User: What surface does this minibinder cover on its target, the NAD-dependent protein deacylase from Gammaproteobacteria?

Target sequence: MSDNLKSSQLTDKQVESLARALEQAQHIVVMTGAGVSADSGIDTFRGKQNSLWAKYDPVTLASPEGFAKDPETVWQWYQWRRQQIEQATPNATHNMLAKLAERFSLSLITQNVDGLHHRAGSQQVAELHGNITVNRCNGECCDYQSANADSSAELSLCPQCKEHYLRPGVVWFGESLDENVLSYAEQAAQKADLFLSVGTSSQVYPAAGFAHIAKSHGATLIEINPQATALTSGVDLAIAQPAAKVFSALKRQ

Starting binder: MLDEEEREKLAAKEVVRVLKENFGLDVSEEDLEVLGYSSYKGESDVFTFLFKFSDKYVYVTMDSSGNFYMMFANNPDELYELFYAFLVLNR

Computed backbone of the complex, before any changes:
């Protein structure tokens, strides 16, 4: 009971501290995670939910092996997921980060695949885990990719090579992250004098590791997340609030 | 090509490094208990371990180049929730 009361109060001092940090920074890095997408109403299936997809484990739906074994089922799950994302809209966090990038040197790195940062107007987003709104060729030697035009379309072959299925442009379990994206994120973290960790539990690496890199290179580290995370004990300021609430308040500053 | 024992050693080394550097824990590879192993046969020699360490869990996927992806959990229920979050929100 008391913990809930403590976590429900966003103070003017916290918002002012964040605003001051932003104004004083030369190089800002922002890492966003699942909490930012959740603030836009994107349903996570909250673990214990009984849905038509509950009978599938995550590896079956999000791995190269699972796709190879049952490409139709995997494709339909992603089409269903894309339809859910299409109903969502960017929230105050997405919108404010796009505006801040117009005023400040800001590098935006995201674990999210929903494309909502781009929809809010952010231009250069490092998408560590890919982008669900993109289709790419499942073939190793084919570089075809294109925006997904129809989230009701059936599984089809790559129109370029015509030999491999199209697949979602996300990183699956058992796949490597893109080395260019990782290198960009690491270099940005090394140069940061302010690092914001926003809406992430900081339990997934290398994504969570960029905050530690920034801190070790002298950055101020601020966490915005409604719950304490693995990062919380090491930050300079923890704002235990939903990101959309914080960025809505920041806009009024 | 790395055999399972060599892969385990590589994965354990990376897990220990992250635990020391990012969590500030004083741990060694011997503190990790293997709970599971799998490997996907494809274009990259990618393998996955599930380790237990004290009362915590870590799921780690690596390729032969040393690139890795890890998920840390404080209990089995949280590990399950991380899989769902990874599946439906961050992926």
């Amino acid at each position: 009971m008391s913990d809930n009361l403590k976590s429900s109060q966003l103070t003017d001092k916290q918002v002012e501290s964040l605003a001051r940090a932003l104004e004083q920074a030369q190089h800002i890095v922002v890492m966003t995670g699942a909490g930012v997408s959740a603030d836009s109403g994107i349903d996570t299936f909250r673990g214990k939910q009984n849905s038509l997809w509950a009978k599938y484990d995550p590896v079956t739906l999000a791995s190269p092996e699972g796709f190879a074994k049952d490409p139709e089922t995997v494709w339909q799950w992603y089409q269903w997921r894309r339809q859910q994302i299409e109903q969502a809209t960017p929230n105050a966090t997405h919108n404010m980060l796009a505006k801040l990038a117009e005023r400040f040197s800001l590098s935006l790195i995201t674990q999210n695949v929903d494309g909502l940062h781009h929809r809010a107007g952010s231009q250069q987003v490092a998408e560590l885990h890919g982008n669900i709104t993109v289709n790419r060729c499942n073939g190793e030697c084919c570089d075809y990719q294109s925006a997904n035009a129809d989230s009701s379309a059936e599984l089809s072959l790559c129109p370029q090579c015509k030999e491999h299925y199209l697949r979602p442009g996300v990183v699956w379990f058992g796949e490597s992250l893109d080395e260019n994206v990782l290198s960009y994120a690491e270099q940005a973290a090394q140069k940061a004098d302010l690092f914001l960790s926003v809406g992430t539990s900081s339990q997934v690496y290398p994504a969570a590791g960029f905050a530690h890199i920034a801190k070790s290179h002298g950055a101020t580290l601020i966490e915005i997340n409604p719950q304490a995370t693995a990062l919380t004990s090491g930050v300079d300021l923890a704002i235990a609030q939903p990101a959309a609430k914080v960025f809505s308040a920041l806009k009024r500053q | 090509m790395l055999d399972e024992e060599e892969r385990e050693k590589l994965a354990a080394k990376e897990v220990v490094r992250v635990l020391k550097e990012n969590f500030g824990l004083d741990v060694s590879e011997e503190d990790l208990e293997v709970l599971g192993y799998s490997s996907y046969k494809g274009e990259s020699d990618v393998f996955t371990f599930l380790f237990k360490f004290s009362d915590k869990y870590v799921y780690v996927t690596m390729d032969s180049s040393g690139n890795f992806y890890m998920m840390f959990a404080n209990n089995p229920d949280e590990l399950y929730e991380l899989f769902y979050a990874f599946l439906v929100l961050n992926r």

Reply: It covers the target's loops around F173 and Y205 and the helical surface around P58, W77 and R81. The binder's fourth strand pairs with the backbone of target Q203 and Y205, while its second helix and tail extend toward target W77 and A34. Every structure and outcome discussed here is computed rather than measured.

User: What does R91Q do at the tip of the binder's tail?

Reply: It scores above the starting design and becomes the baseline. Arginine only grazes target V113, whereas glutamine rests against V113 and V170 and hydrogen-bonds to the backbone of V171. A shorter, neutral side chain seems to suit this partly hydrophobic spot.

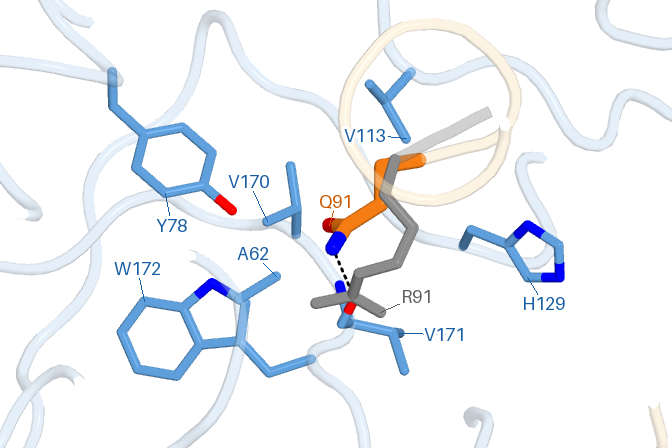
R91Q near target V113, V170 and V171, with the old side chain gray, the new one orange and target residues blue. Only one of the repeated predictions is pictured each time, with dashes for its possible hydrogen bonds; the discussion ignores those that don't recur across predictions.

User: How about the loop mutations E43N+V46S?

Reply: The pair is predicted to be tolerated, with no real gain, so the baseline stays. Binder N43 removes a like-charge pairing with target E140 and hydrogen-bonds to N138. Binder S46 trades packing on target G174 for a bond to its backbone. Losses elsewhere, including binder N90's bond to target H129, may cancel any benefit.

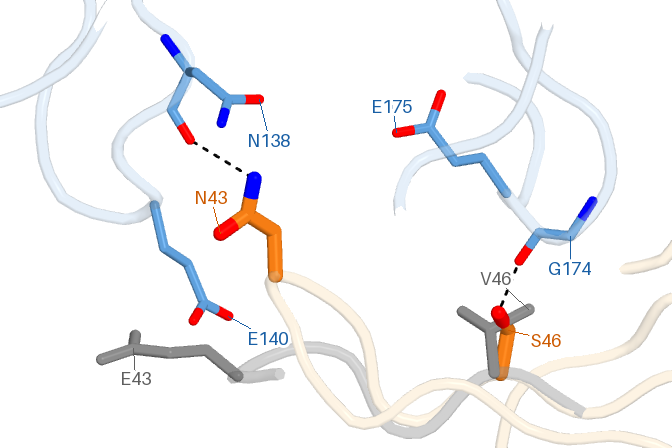
E43N+V46S near target N138, E140 and G174, with the old binder laid onto the new pose.

User: And V88L+Q91V?

Reply: This mutant scores above the baseline and replaces it. At the end of the binder's second helix, leucine keeps valine's contacts with target T44, W77 and R81 but loses F45. Binder V91 gives up the bond to target V171 and only brushes V113 and V170. These contacts don't explain the gain, and neither mutation can take sole credit.

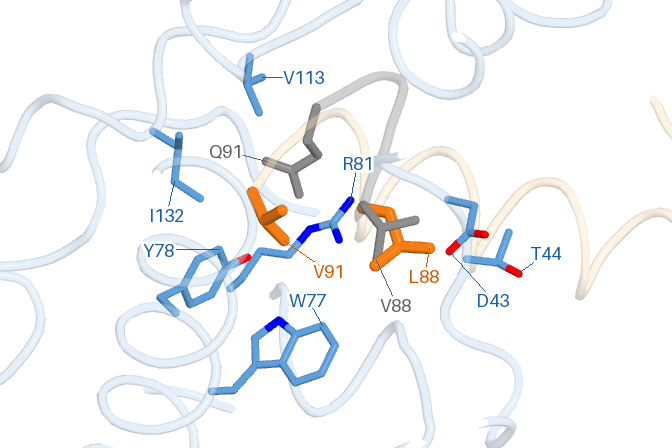
V88L+Q91V near target T44, W77, R81 and V113, with the old binder laid onto the new pose.

User: What happens with E78N in that helix?

Reply: It scores far below the baseline, and no reliable binding pose emerges. Binder E78 hydrogen-bonds to target Q203, beside the strand pairing. Asparagine is shorter and uncharged, so it may be unable to maintain that link.

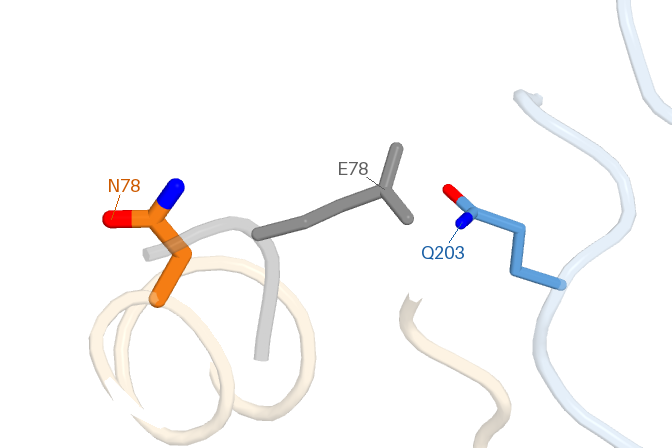
E78N near target Q203, with the mutant laid onto the earlier design's pose.

User: What about V91R?

Reply: It is predicted to be very damaging. Where valine lies lightly against target V113 and V170, arginine presses against the positively charged target R81, and binder L88 loses its packing there. Repulsion is a plausible cause, consistent with the earlier gain on replacing this arginine.

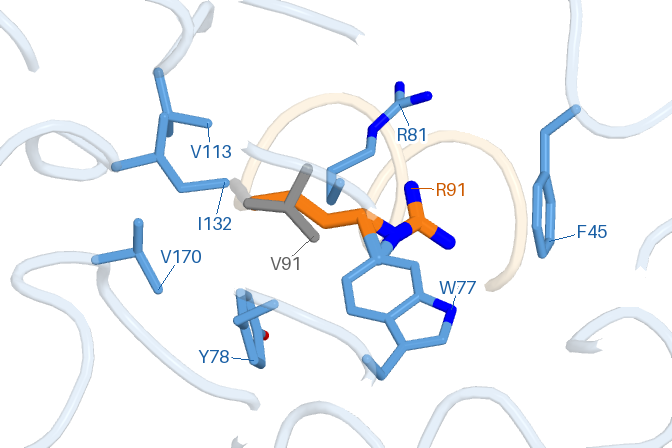
V91R among target R81, V113 and V170.

User: How does L88Q fare?

Reply: It scores level with the baseline, so leucine stays. Glutamine loses the packing on target T44, W77 and R81 but keeps the backbone hydrogen bond to R81. That suggests leucine's packing is dispensable here.

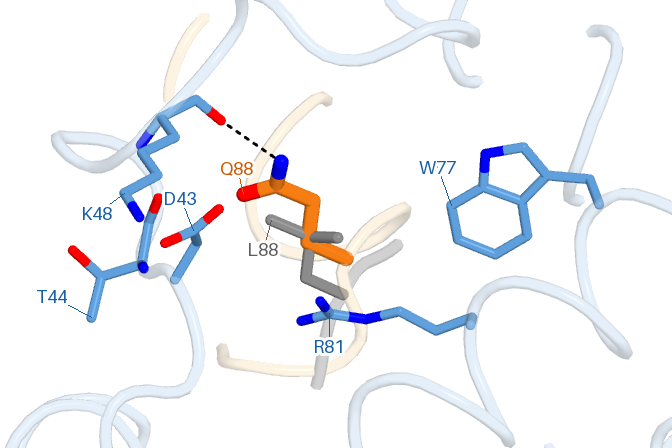
L88Q beside target T44, W77 and R81.

User: And A73S+L88R?

Reply: The prediction is a very damaging change, with no trustworthy pose. In the baseline, A73 on the binder's fourth strand skims target Q203, and binder L88 lies against target R81. An arginine there might be repelled, but the serine could also contribute.

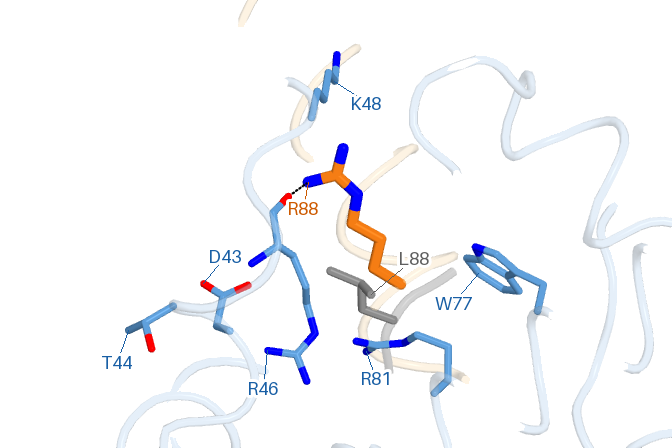
L88R near target T44, W77 and R81.

User: What comes of G42N+L87A?

Reply: Together they are predicted to be advantageous and form the new baseline. Binder N42, in a loop, makes only glancing contact with target E140, as glycine did, and with G174. In the second helix, A87 loses leucine's contacts with target L61 and W77, keeps P58, and gains a backbone hydrogen bond to R81. A smaller residue may let the helix settle differently, though the two effects aren't separated.

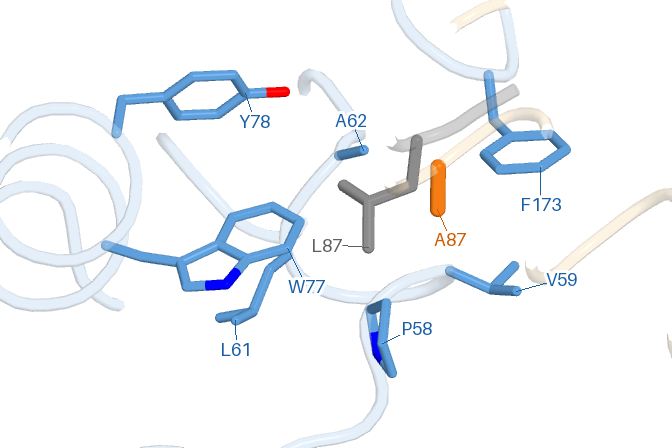
L87A near target P58, L61 and W77.

User: What about E78L+A87N?

Reply: This mutant falls far below the baseline and cannot be placed confidently on the target. Leucine cannot make binder E78's hydrogen bond to target Q203, and asparagine adds polar bulk where binder A87 meets target P58. Given E78N, losing the glutamate could be enough, leaving the effect of A87N unknown.

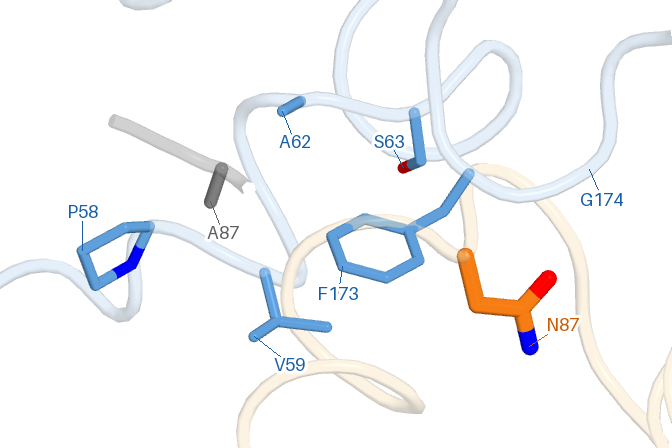
A87N near target P58, V59 and A62, with the mutant laid onto the earlier design's pose.

User: How does M71F+L82K do?

Reply: It scores below the baseline. On the binder's fourth strand, F71 packs against target V204, which methionine only grazes. In the helix, binder K82 replaces leucine's packing on target Q203 with a hydrogen bond. However, binder E78 and F72 each lose a bond to Q203, so the new contacts may disrupt a more useful arrangement.

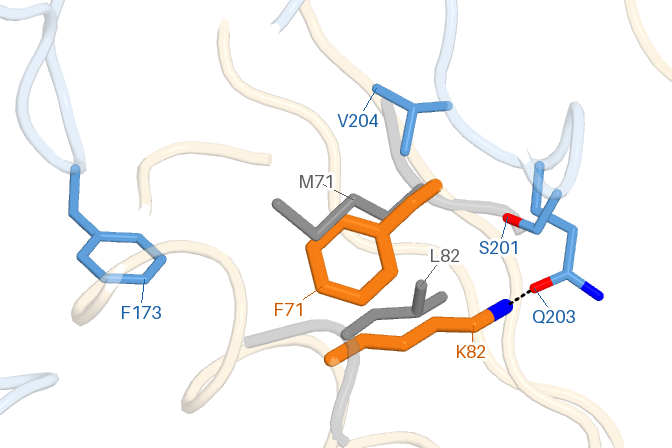
M71F+L82K near target F173, Q203 and V204.

User: And T61N+N67S, on the third and fourth strands?

Reply: The pair scores far above the baseline and is carried forward. Binder T61 merely packs on target G174, whereas asparagine hydrogen-bonds to the backbone of G174 and E175. Binder S67 retains the bond to target E179, with less packing, and binder Y69 gains one to the backbone of target W172. Satisfying this loop's backbone groups is a likely explanation, though neither mutation is tested alone.

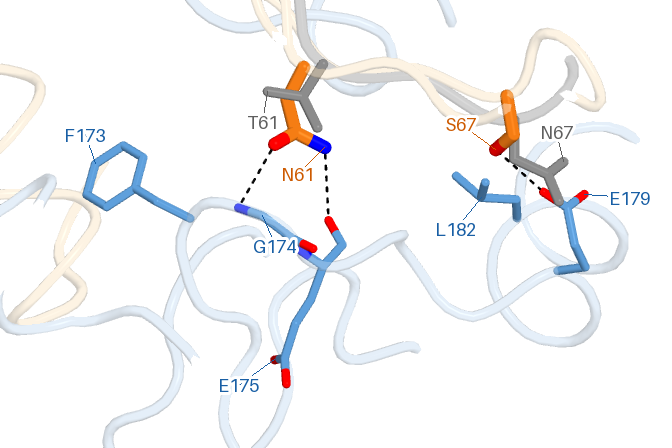
T61N+N67S beside target G174, E175 and E179.

User: What does M70H+N90V do?

Reply: It is predicted to be severely damaging, leaving no dependable pose. Binder M70 pairs with target Y205 through the backbone and also packs against it. In the tail, binder N90 touches target A34 and hydrogen-bonds to S37. Histidine may fit poorly against the tyrosine, and valine's side chain cannot hydrogen-bond, so either could be responsible.

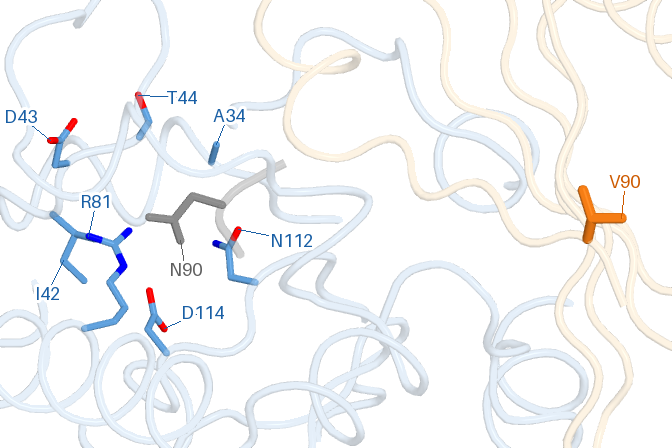
N90V near target A34, T44 and R81, with the mutant laid onto the earlier design's pose.

User: How about M70I+Y84F?

Reply: This one scores below the baseline. Binder I70 preserves the backbone pairing with target Y205 but loses methionine's packing. In the second helix, binder F84 lies against target F45, W53 and P58, but lacks the hydroxyl with which tyrosine bonds to the backbone of A54 and Y56. Either loss might outweigh the new hydrophobic contacts.

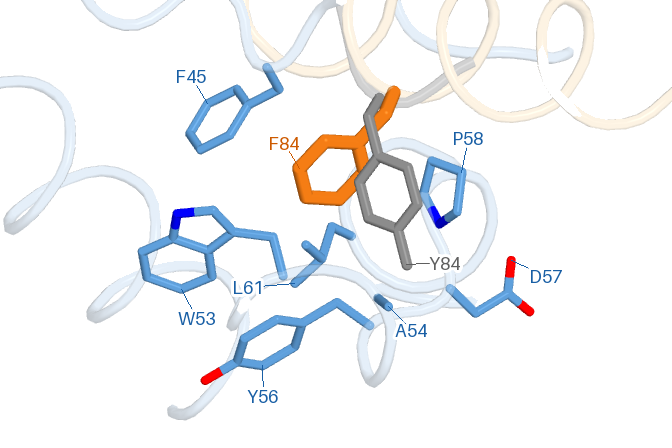
Y84F among target F45, W53, A54, Y56 and P58.

User: And S67R+N90E?

Reply: The combination is predicted to be damaging. Binder R67 gives up serine's hydrogen bond to target E179, instead packing on E179 and L182 and bonding to the backbone of L177. Binder E90 leaves target A34 and S37 for a salt bridge with R81 and hydrogen bonds to F45 and R46. These contacts look favorable and don't readily explain the decline, though the displaced ones may matter more.

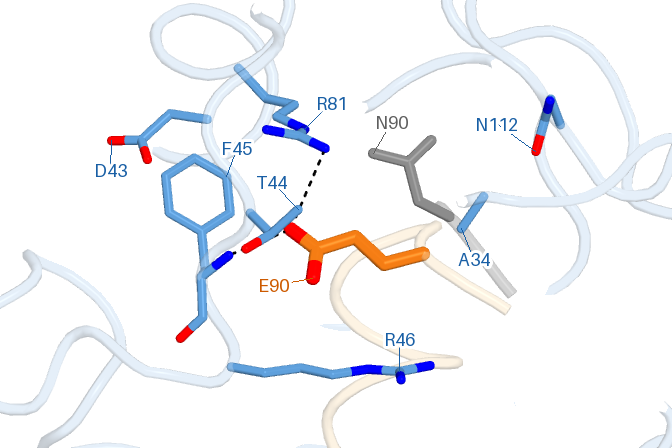
N90E near target A34, F45, R46 and R81.

User: Which design comes out best, and what does this target want from a binder?

Reply: The best carries G42N+T61N+N67S+L87A+V88L+R91V. It scores far above the start and has a confidently predicted interface.

Final binder: MLDEEEREKLAAKEVVRVLKENFGLDVSEEDLEVLGYSSYKNESDVFTFLFKFSDKYVYVNMDSSGSFYMMFANNPDELYELFYAFALLNV

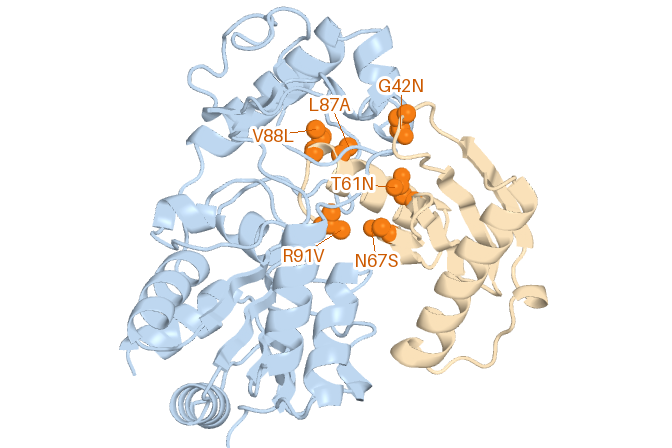
The whole final complex, with the target pale blue, the binder pale orange and side chains that differ from the start as orange spheres.

The predictions favor keeping binder M70 and F72 paired with the backbone of target Y205 and Q203, with binder E78 hydrogen-bonded to Q203. Hydrophobic binder residues such as V18, F23 and F68 cover target Y205, while Y59, F83 and F86 surround target F173, although these go untested.

Along the target's W172 to E179 stretch, the modelled preference is for hydrogen-bonding side chains, as at binder N61, S67 and Y69. In the second helix and tail, it is for Y84 with its hydroxyl, a small residue at 87 and asparagine at 90, all inferred from paired mutations. Neutral residues suit binder 88 and 91: leucine or glutamine at 88, and valine or glutamine at 91.

The predictions argue against replacing binder E78, placing positive charge near target R81, or disturbing the bonds around target Q203 for the sake of new contacts.